User: How can a small protein grip a site where a strand's backbone is flanked by both charged and greasy side chains? The target is an acyl-CoA thioester hydrolase from Actinomycetes, and the binder has 70 residues.

Target: MDPSPDRCGPATTLAPVKDTSSGSIPTDLDSVELQLRWGDLDTNHHVNNVQFARLFEEARVRTVTRWFATQGRSTGAFHLARQEIEFVAPLYYGPEPVTAKVWISRLGTSSFDFGSELRDGKGNLVGLCETTGVMIDPETGGTRPVPDAVRDLLEAKMADPVPFRRRA

Starting binder: MSIRKLIIEPTRDDGDDPTPYADMSSFNDIKGFDLADVIPDADAPVTEVTREATDPDGNPVTVTVTVIRD

In silico complex, binder last:
Amino acid sequence: MDPSPDRCGPATTLAPVKDTSSGSIPTDLDSVELQLRWGDLDTNHHVNNVQFARLFEEARVRTVTRWFATQGRSTGAFHLARQEIEFVAPLYYGPEPVTAKVWISRLGTSSFDFGSELRDGKGNLVGLCETTGVMIDPETGGTRPVPDAVRDLLEAKMADPVPFRRRA
Amino acid sequence: MSIRKLIIEPTRDDGDDPTPYADMSSFNDIKGFDLADVIPDADAPVTEVTREATDPDGNPVTVTVTVIRD
Repeated sequence: MDPSPDRCGPATTLAPVKDTSSGSIPTDLDSVELQLRWGDLDTNHHVNNVQFARLFEEARVRTVTRWFATQGRSTGAFHLARQEIEFVAPLYYGPEPVTAKVWISRLGTSSFDFGSELRDGKGNLVGLCETTGVMIDPETGGTRPVPDAVRDLLEAKMADPVPFRRRA
Repeated sequence: MSIRKLIIEPTRDDGDDPTPYADMSSFNDIKGFDLADVIPDADAPVTEVTREATDPDGNPVTVTVTVIRD
């Protein structure tokens, strides 16, 4: 008797997730290096808030592209439903690249959250970001479940929720 | 006041019709929206700005930006 196709449904729905709920962002997350440009600075020599947002966007796009390119797959269509950025410390211009880590902080039926952190060239945390994507059926434009192949890849990238500052 | 947090929420009004397909994996694909233009130079602890924009197919998208300051 063949055990493969008849059992995919329950395993897909109830498969154990990797235990990454230990309360911190793991040190082995996928990361990208981003160059700062002089034009990204405000008059106080900090990267301004708009350019901060664009750094997170670039990091997410590059990371997700790399995830799916190495698997020969595509995410399928999704749209951003929400982005939340917390500015932790000023980011100054410098010759060293900044480093962003990107992971999956939540995976639901049709939606998922990217978690991200940004560190300056000295390793100091300067920003945190959480971005929500919703899977879209390209034919109807409506919401649809994350396909199984995409879900498996995203599950492999899960880690703890973004550690936004709690209220005092 | 320094900016502590930005919250950016694009939304669509589809009524009874399905929303048109658009790949919005990046805000670069939203036409008529520029984040620099929607962060108000204000001294309020929380401000919210809403802009009407379009996706790459020309369909309407509403973008709400909430700014939280120290």

Expert: It has to replace the water around polar groups with hydrogen bonds while covering nonpolar surface. In the starting model, the binder's first strand pairs with target Q83, I85 and F87, and its loops reach target V50, E57, R60 and L80. Every structure and every shift in binding here is computed, not measured. Each variant is built on and compared with the current lead, initially this design.

User: What about K to I at position 5 with E to D at position 9?

Expert: The pair is expected to hurt badly. Binder K5 and E9 form salt bridges with target E84 and R82. Removing one charge and shortening the other side chain may disrupt both, but the variant cannot be placed reliably.

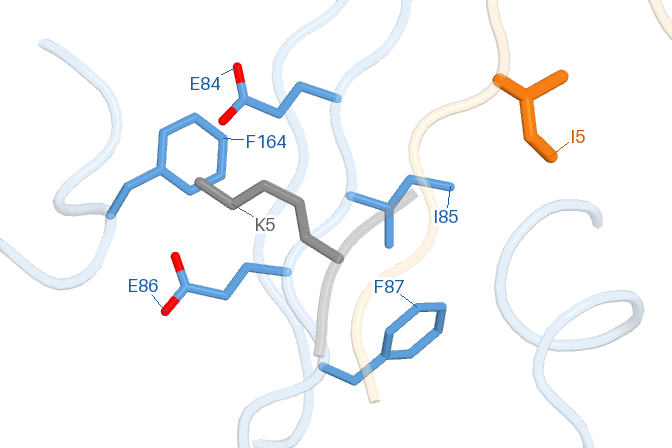
K to I at position 5, overlaid on the earlier pose near target E84 and E86, with the old side chain gray, the new orange and target residues blue. Dashes in these pictures mark polar contacts in a single prediction; the discussion ignores those that don't recur across predictions.

User: And L to G at position 35?

Expert: That is expected to hurt. Binder L35 rests against target V50, whereas glycine makes no lasting contact. The binder shifts and its S25 loses a backbone hydrogen bond to target R60, suggesting that leucine anchors the loop.

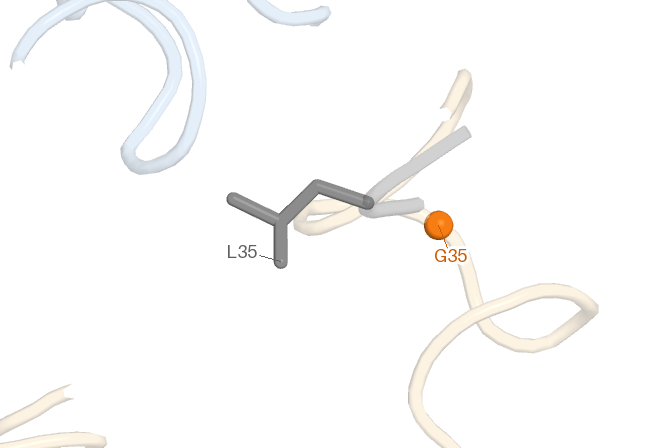
L to G at position 35, with the old binder overlaid on the new pose.

User: What does N to S at position 28 do?

Expert: It is expected to help, and this variant becomes the current lead. Asparagine only grazes target E57, while serine hydrogen-bonds to it through both backbone and side chain. The smaller residue probably lets the loop settle around the carboxylate.

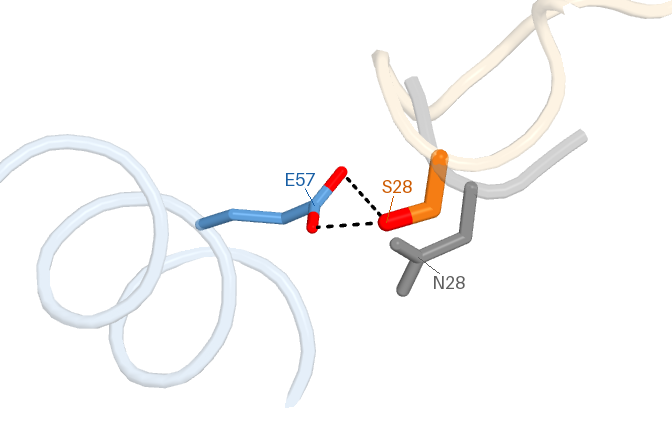
N to S at position 28, beside target E57.

User: Next, I to Y at position 8 and E to W at position 9?

Expert: Together they are expected to hurt considerably. Binder Y8 keeps its backbone bond to target Q83 and adds packing and another hydrogen bond. Binder W9 still touches target R82 but cannot form the salt bridge. Lost charge or aromatic bulk on the strand could be responsible.

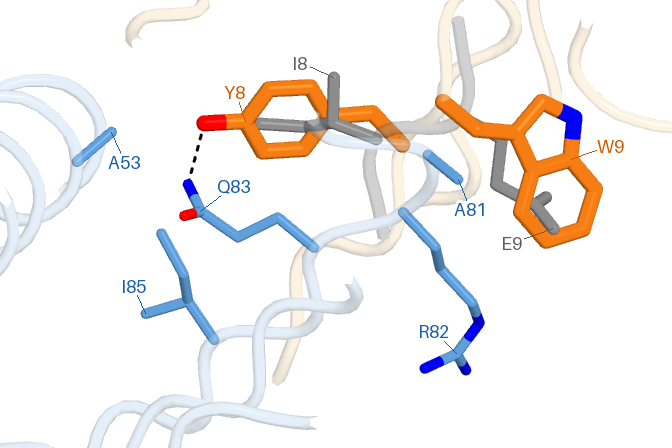
I to Y at position 8 and E to W at position 9, near target R82 and Q83.

User: How about I to V at position 3 and L to Q at position 6?

Expert: Little difference is expected, so the current lead stays. Both positions still contact target F87, and binder Q6 retains the backbone bond to target I85. Its new hydrogen bond to target N49 may only repay the cost of shedding water.

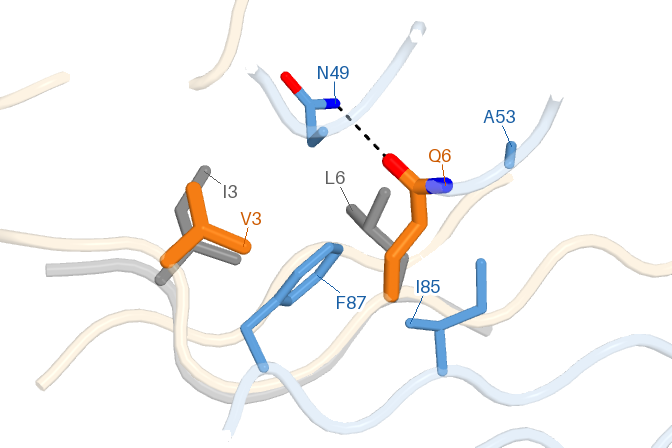
L to Q at position 6 and I to V at position 3, near target N49 and F87.

User: Take L to A at position 6, E to F at position 9, R to L at position 12 and F to G at position 27.

Expert: This set is expected to hurt severely, and no dependable pose emerges. It removes side chains that cover target F87 (binder L6) and target L80 and Q83 (binder F27). That is a plausible cause, though no change is isolated.

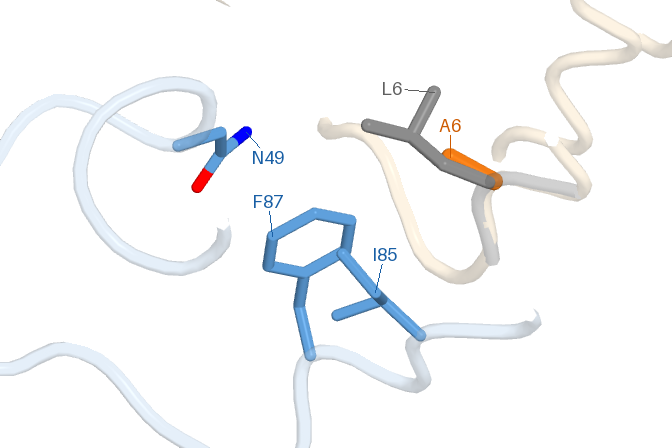
L to A at position 6, near target N49, I85 and F87.

User: What about L to V at position 35?

Expert: Valine is expected to hurt. Like leucine, it touches target V50, so the contacts leave the result unexplained. Taken with glycine, it suggests that leucine's reach matters.

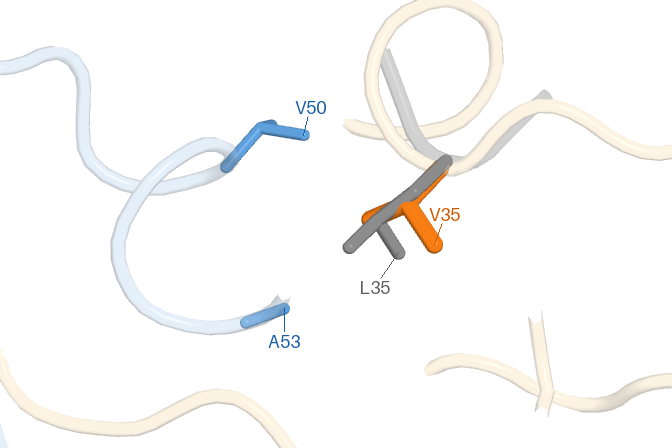
L to V at position 35, near target V50 and A53.

User: And L to R at position 6, I to E at position 7, D to M at position 23 and A to V at position 36?

Expert: These are expected to hurt greatly. In the current lead, binder L6 lies against target F87, and binder I7 against target R82 and E84. Charges here might disturb strand pairing, but the variant's placement is too uncertain to tell.

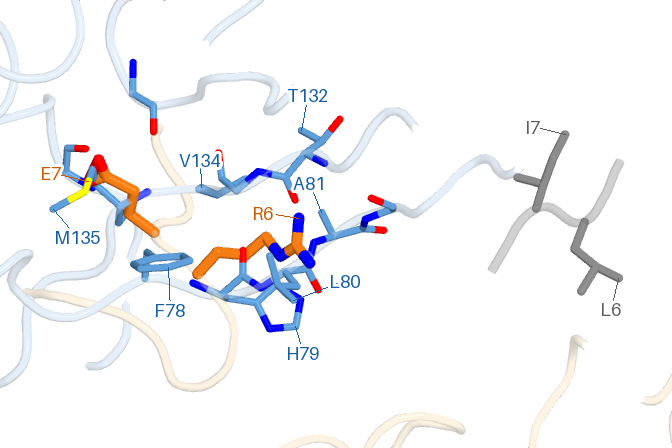
I to E at position 7 and L to R at position 6, overlaid on the earlier pose, with target A81 and R82.

User: Consider P to I at position 10, M to V at position 24, S to N at position 26 and V to L at position 61.

Expert: The combination is expected to help, and all four changes carry forward. Binder P10 merely touches target A81, whereas I10 forms a backbone hydrogen bond with it and contacts target L80. Isoleucine supplies the backbone NH that proline lacks, plausibly extending the pairing. Binder N26 hydrogen-bonds to target R60 instead of E57, binder V24 preserves methionine's contacts, and binder L61 makes no lasting ones. The gain comes despite binder E9 losing its salt bridge, and cannot be assigned to one change.

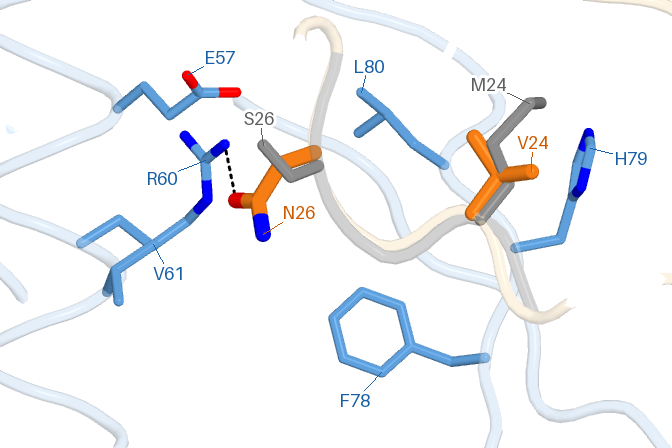
M to V at position 24 and S to N at position 26, near target E57, R60, H79 and L80.

User: What of I to L at position 3, K to M at position 5, V to S at position 24 and D to E at position 70?

Expert: They are expected to hurt. Binder M5 touches more residues but gives up lysine's salt bridges to target E84 and E86. Binder S24 loses packing against target H79, and binder N26 its bond to target R60. Any of these losses could contribute; contacts at binder positions 3 and 70 are unchanged.

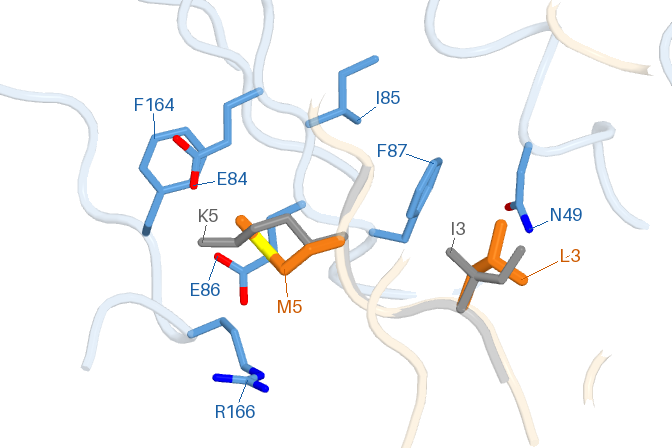
K to M at position 5 and I to L at position 3, near target E84, E86 and F87.

User: And K to R at position 5 with L to I at position 6?

Expert: Predicted binding is about level, and neither change is kept. Arginine preserves both salt bridges to target E84 and E86, while isoleucine maintains the contacts with target I85 and F87. Conserving the chemistry appears sufficient.

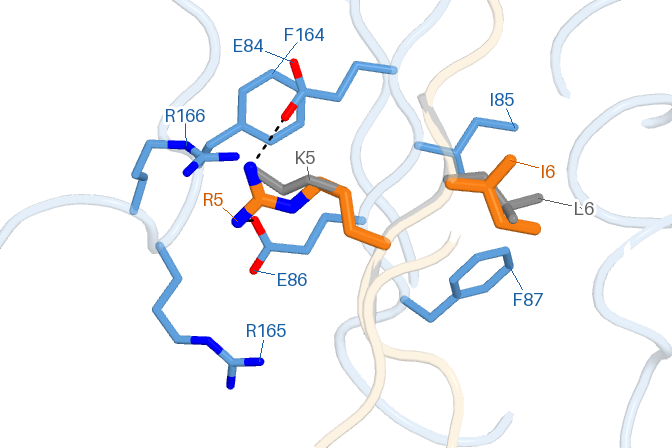
K to R at position 5 and L to I at position 6, near target E84, E86 and F87.

User: How about L to S at position 6, E to T at position 9, D to N at position 23 and N to R at position 26?

Expert: This variant is expected to hurt. In that order, the changes lose packing against target F87, loosen contact with target R82, give up packing and a hydrogen bond at target A77 and F78, and remove the bond to target R60. Several small losses may add up.

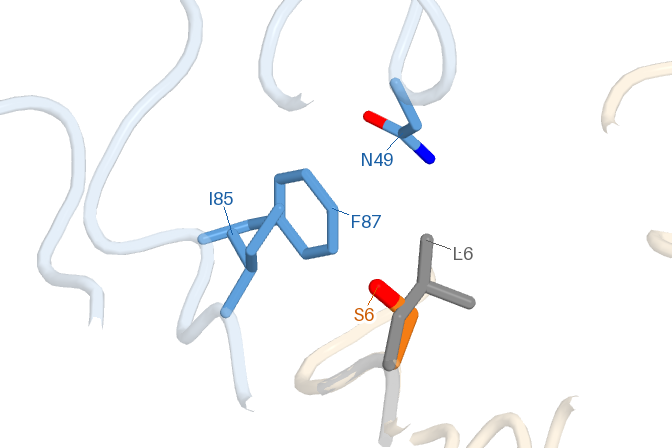
L to S at position 6, near target I85 and F87.

User: Take I to Y at position 3, R to K at position 4, L to E at position 6 and L to F at position 35.

Expert: These are expected to hurt a great deal. Binder Y3 and F35 only brush target F87 and V50, where their predecessors sit snugly. The pose moves, although binder K4 and E6 keep their backbone bonds. The rings may fit poorly, and a carboxylate beside target F87 may be costly.

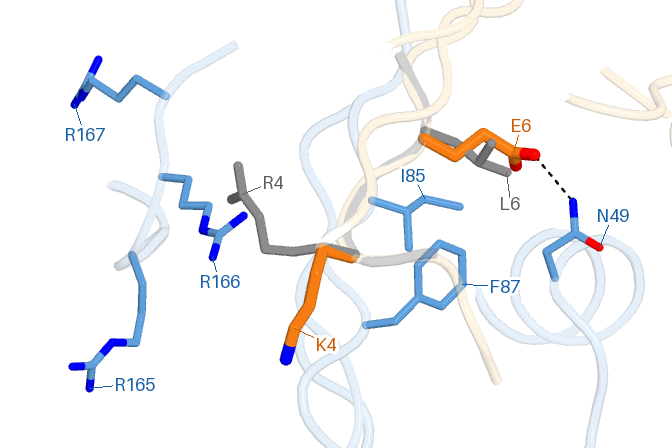
L to E at position 6 and R to K at position 4, near target N49, F87 and R167.

User: What does D to P at position 23 do?

Expert: It is expected to be neutral and is not adopted. Aspartate touches target A77 and hydrogen-bonds to the backbone of target F78. Proline loses both, so they seem dispensable, or its rigidity compensates.

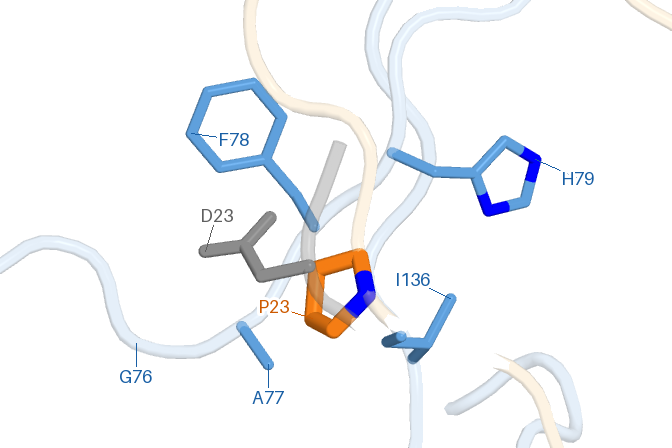
D to P at position 23, near target A77 and F78.

User: And I to A at position 8?

Expert: No real effect is expected, and the current lead stands. Both residues bond to target Q83 through the backbone, which presumably needs no large side chain.

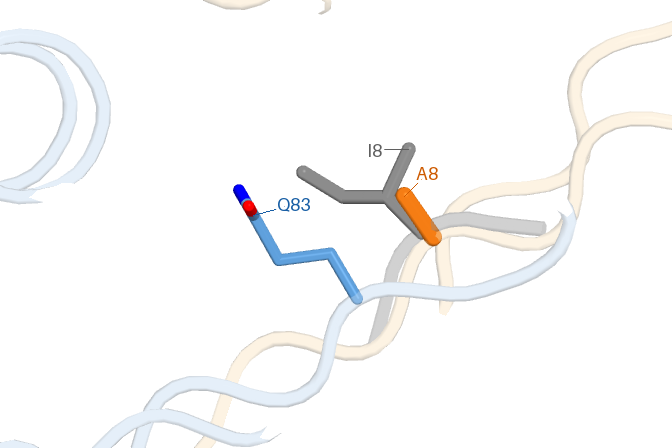
I to A at position 8, beside target Q83.

User: Consider R to H at position 4, K to E at position 5, I to V at position 8 and V to R at position 24.

Expert: As a group, they are expected to hurt. Binder E5 puts negative charge beside target E84, replacing lysine's attraction, and binder R24 loses the backbone bond to target L80. New bonds from binder H4 and E5 to target R165 and R166 apparently fail to compensate.

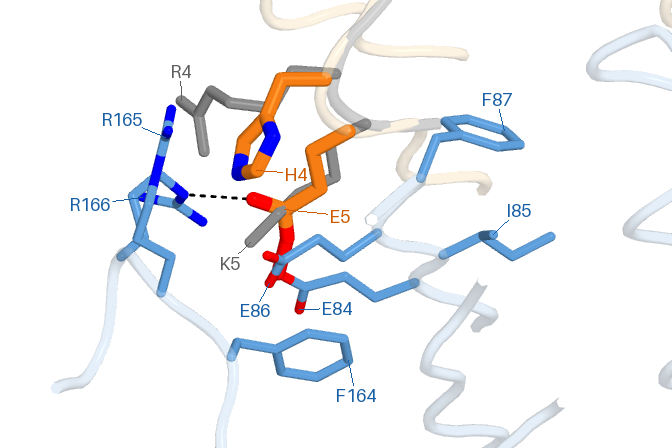
K to E at position 5 and R to H at position 4, near target E84, E86, R165 and R166.

User: What about D to L at position 23?

Expert: It is expected neither to help nor to hurt, so aspartate stays. Leucine keeps contact with target A77 and trades the hydrogen bond to target F78 for packing against target I136, seemingly an even exchange.

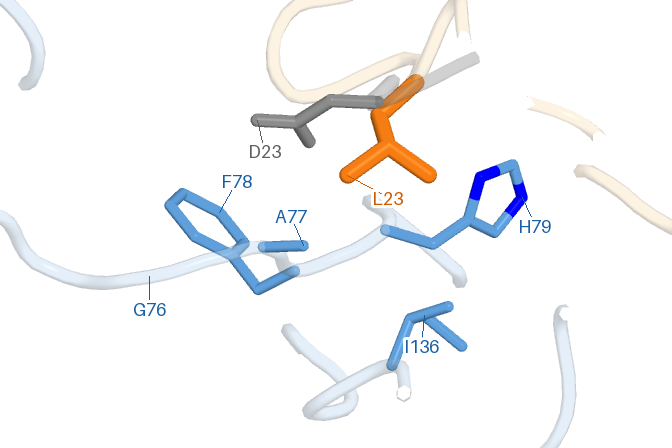
D to L at position 23, near target A77 and I136.

User: And Y to H at position 21 with D to Y at position 23?

Expert: This pair is expected to help and enters the current lead. Binder H21 touches target G141 as tyrosine does. Binder Y23 gives up aspartate's hydrogen bond but spans target A77, H79 and I136, while binder I10 and S25 gain hydrogen bonds to target H79 and F78. The broad ring may suit this patch, though neither change appears alone.

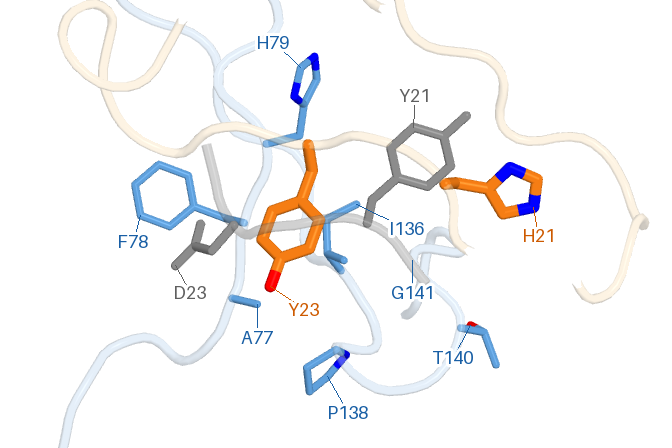
D to Y at position 23 and Y to H at position 21, near target A77, H79, I136 and G141, with the old binder overlaid on the new pose.

User: What does H to T at position 21 do?

Expert: Predicted binding hardly moves, and histidine stays. Threonine only skims target T140 and G141, suggesting that histidine's closer contact with G141 contributes little.

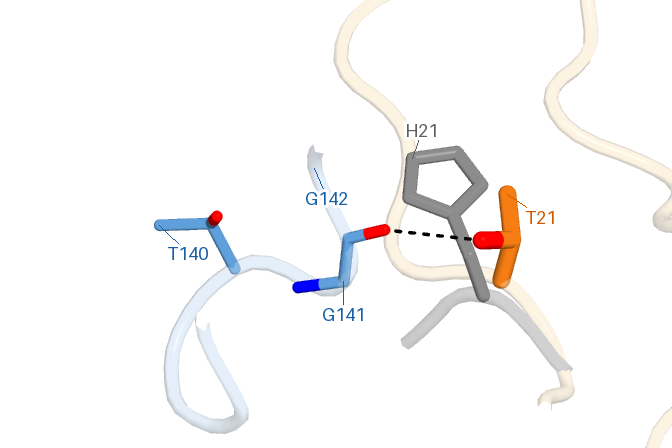
H to T at position 21, near target T140, G141 and G142.

User: Which design comes out best, and what does this target want?

Expert: The best is the current lead, predicted to bind far better than the start, with a confidently modelled interface. It carries the new residues I10, H21, Y23, V24, N26, S28 and L61.

Final binder: MSIRKLIIEITRDDGDDPTPHAYVSNFSDIKGFDLADVIPDADAPVTEVTREATDPDGNPLTVTVTVIRD

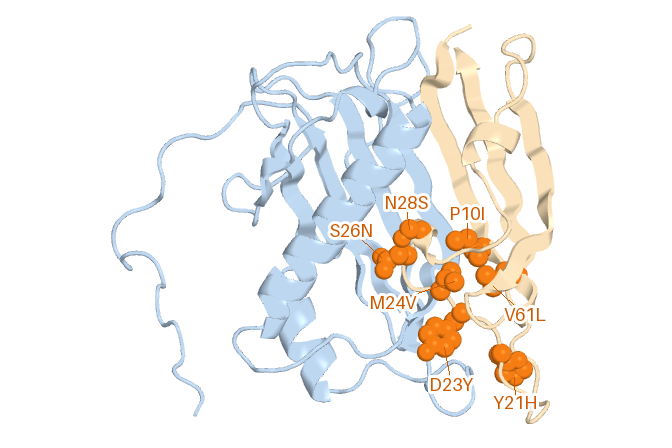
The final complex, with the target pale blue, the binder pale orange and side chains that differ from the start as orange spheres.

The predictions favor a binder strand whose positions 4, 6, 8 and 10 pair with the backbone of target F87, I85, Q83 and A81. Along it, they favor an aliphatic residue at 3, K or R at 5 facing target E84 and E86, an uncharged side chain at 6 long enough to reach target F87, and a backbone NH at 10. Position 8 tolerates alanine.

In the binder's loops, they favor serine at 28 for target E57 and leucine at 35 for target V50, both supported by single changes. Tyrosine at 23, a nonpolar residue at 24 beside target H79 and L80, and asparagine at 26 for target R60 are supported only in combinations.

They disfavor shortening binder L35. With less certainty about individual causes, they also disfavor losing the positive charge at binder position 5, placing a charge or a tiny side chain at 6, adding aromatic bulk at 3, 8 or 9, and stripping the ring from binder F27.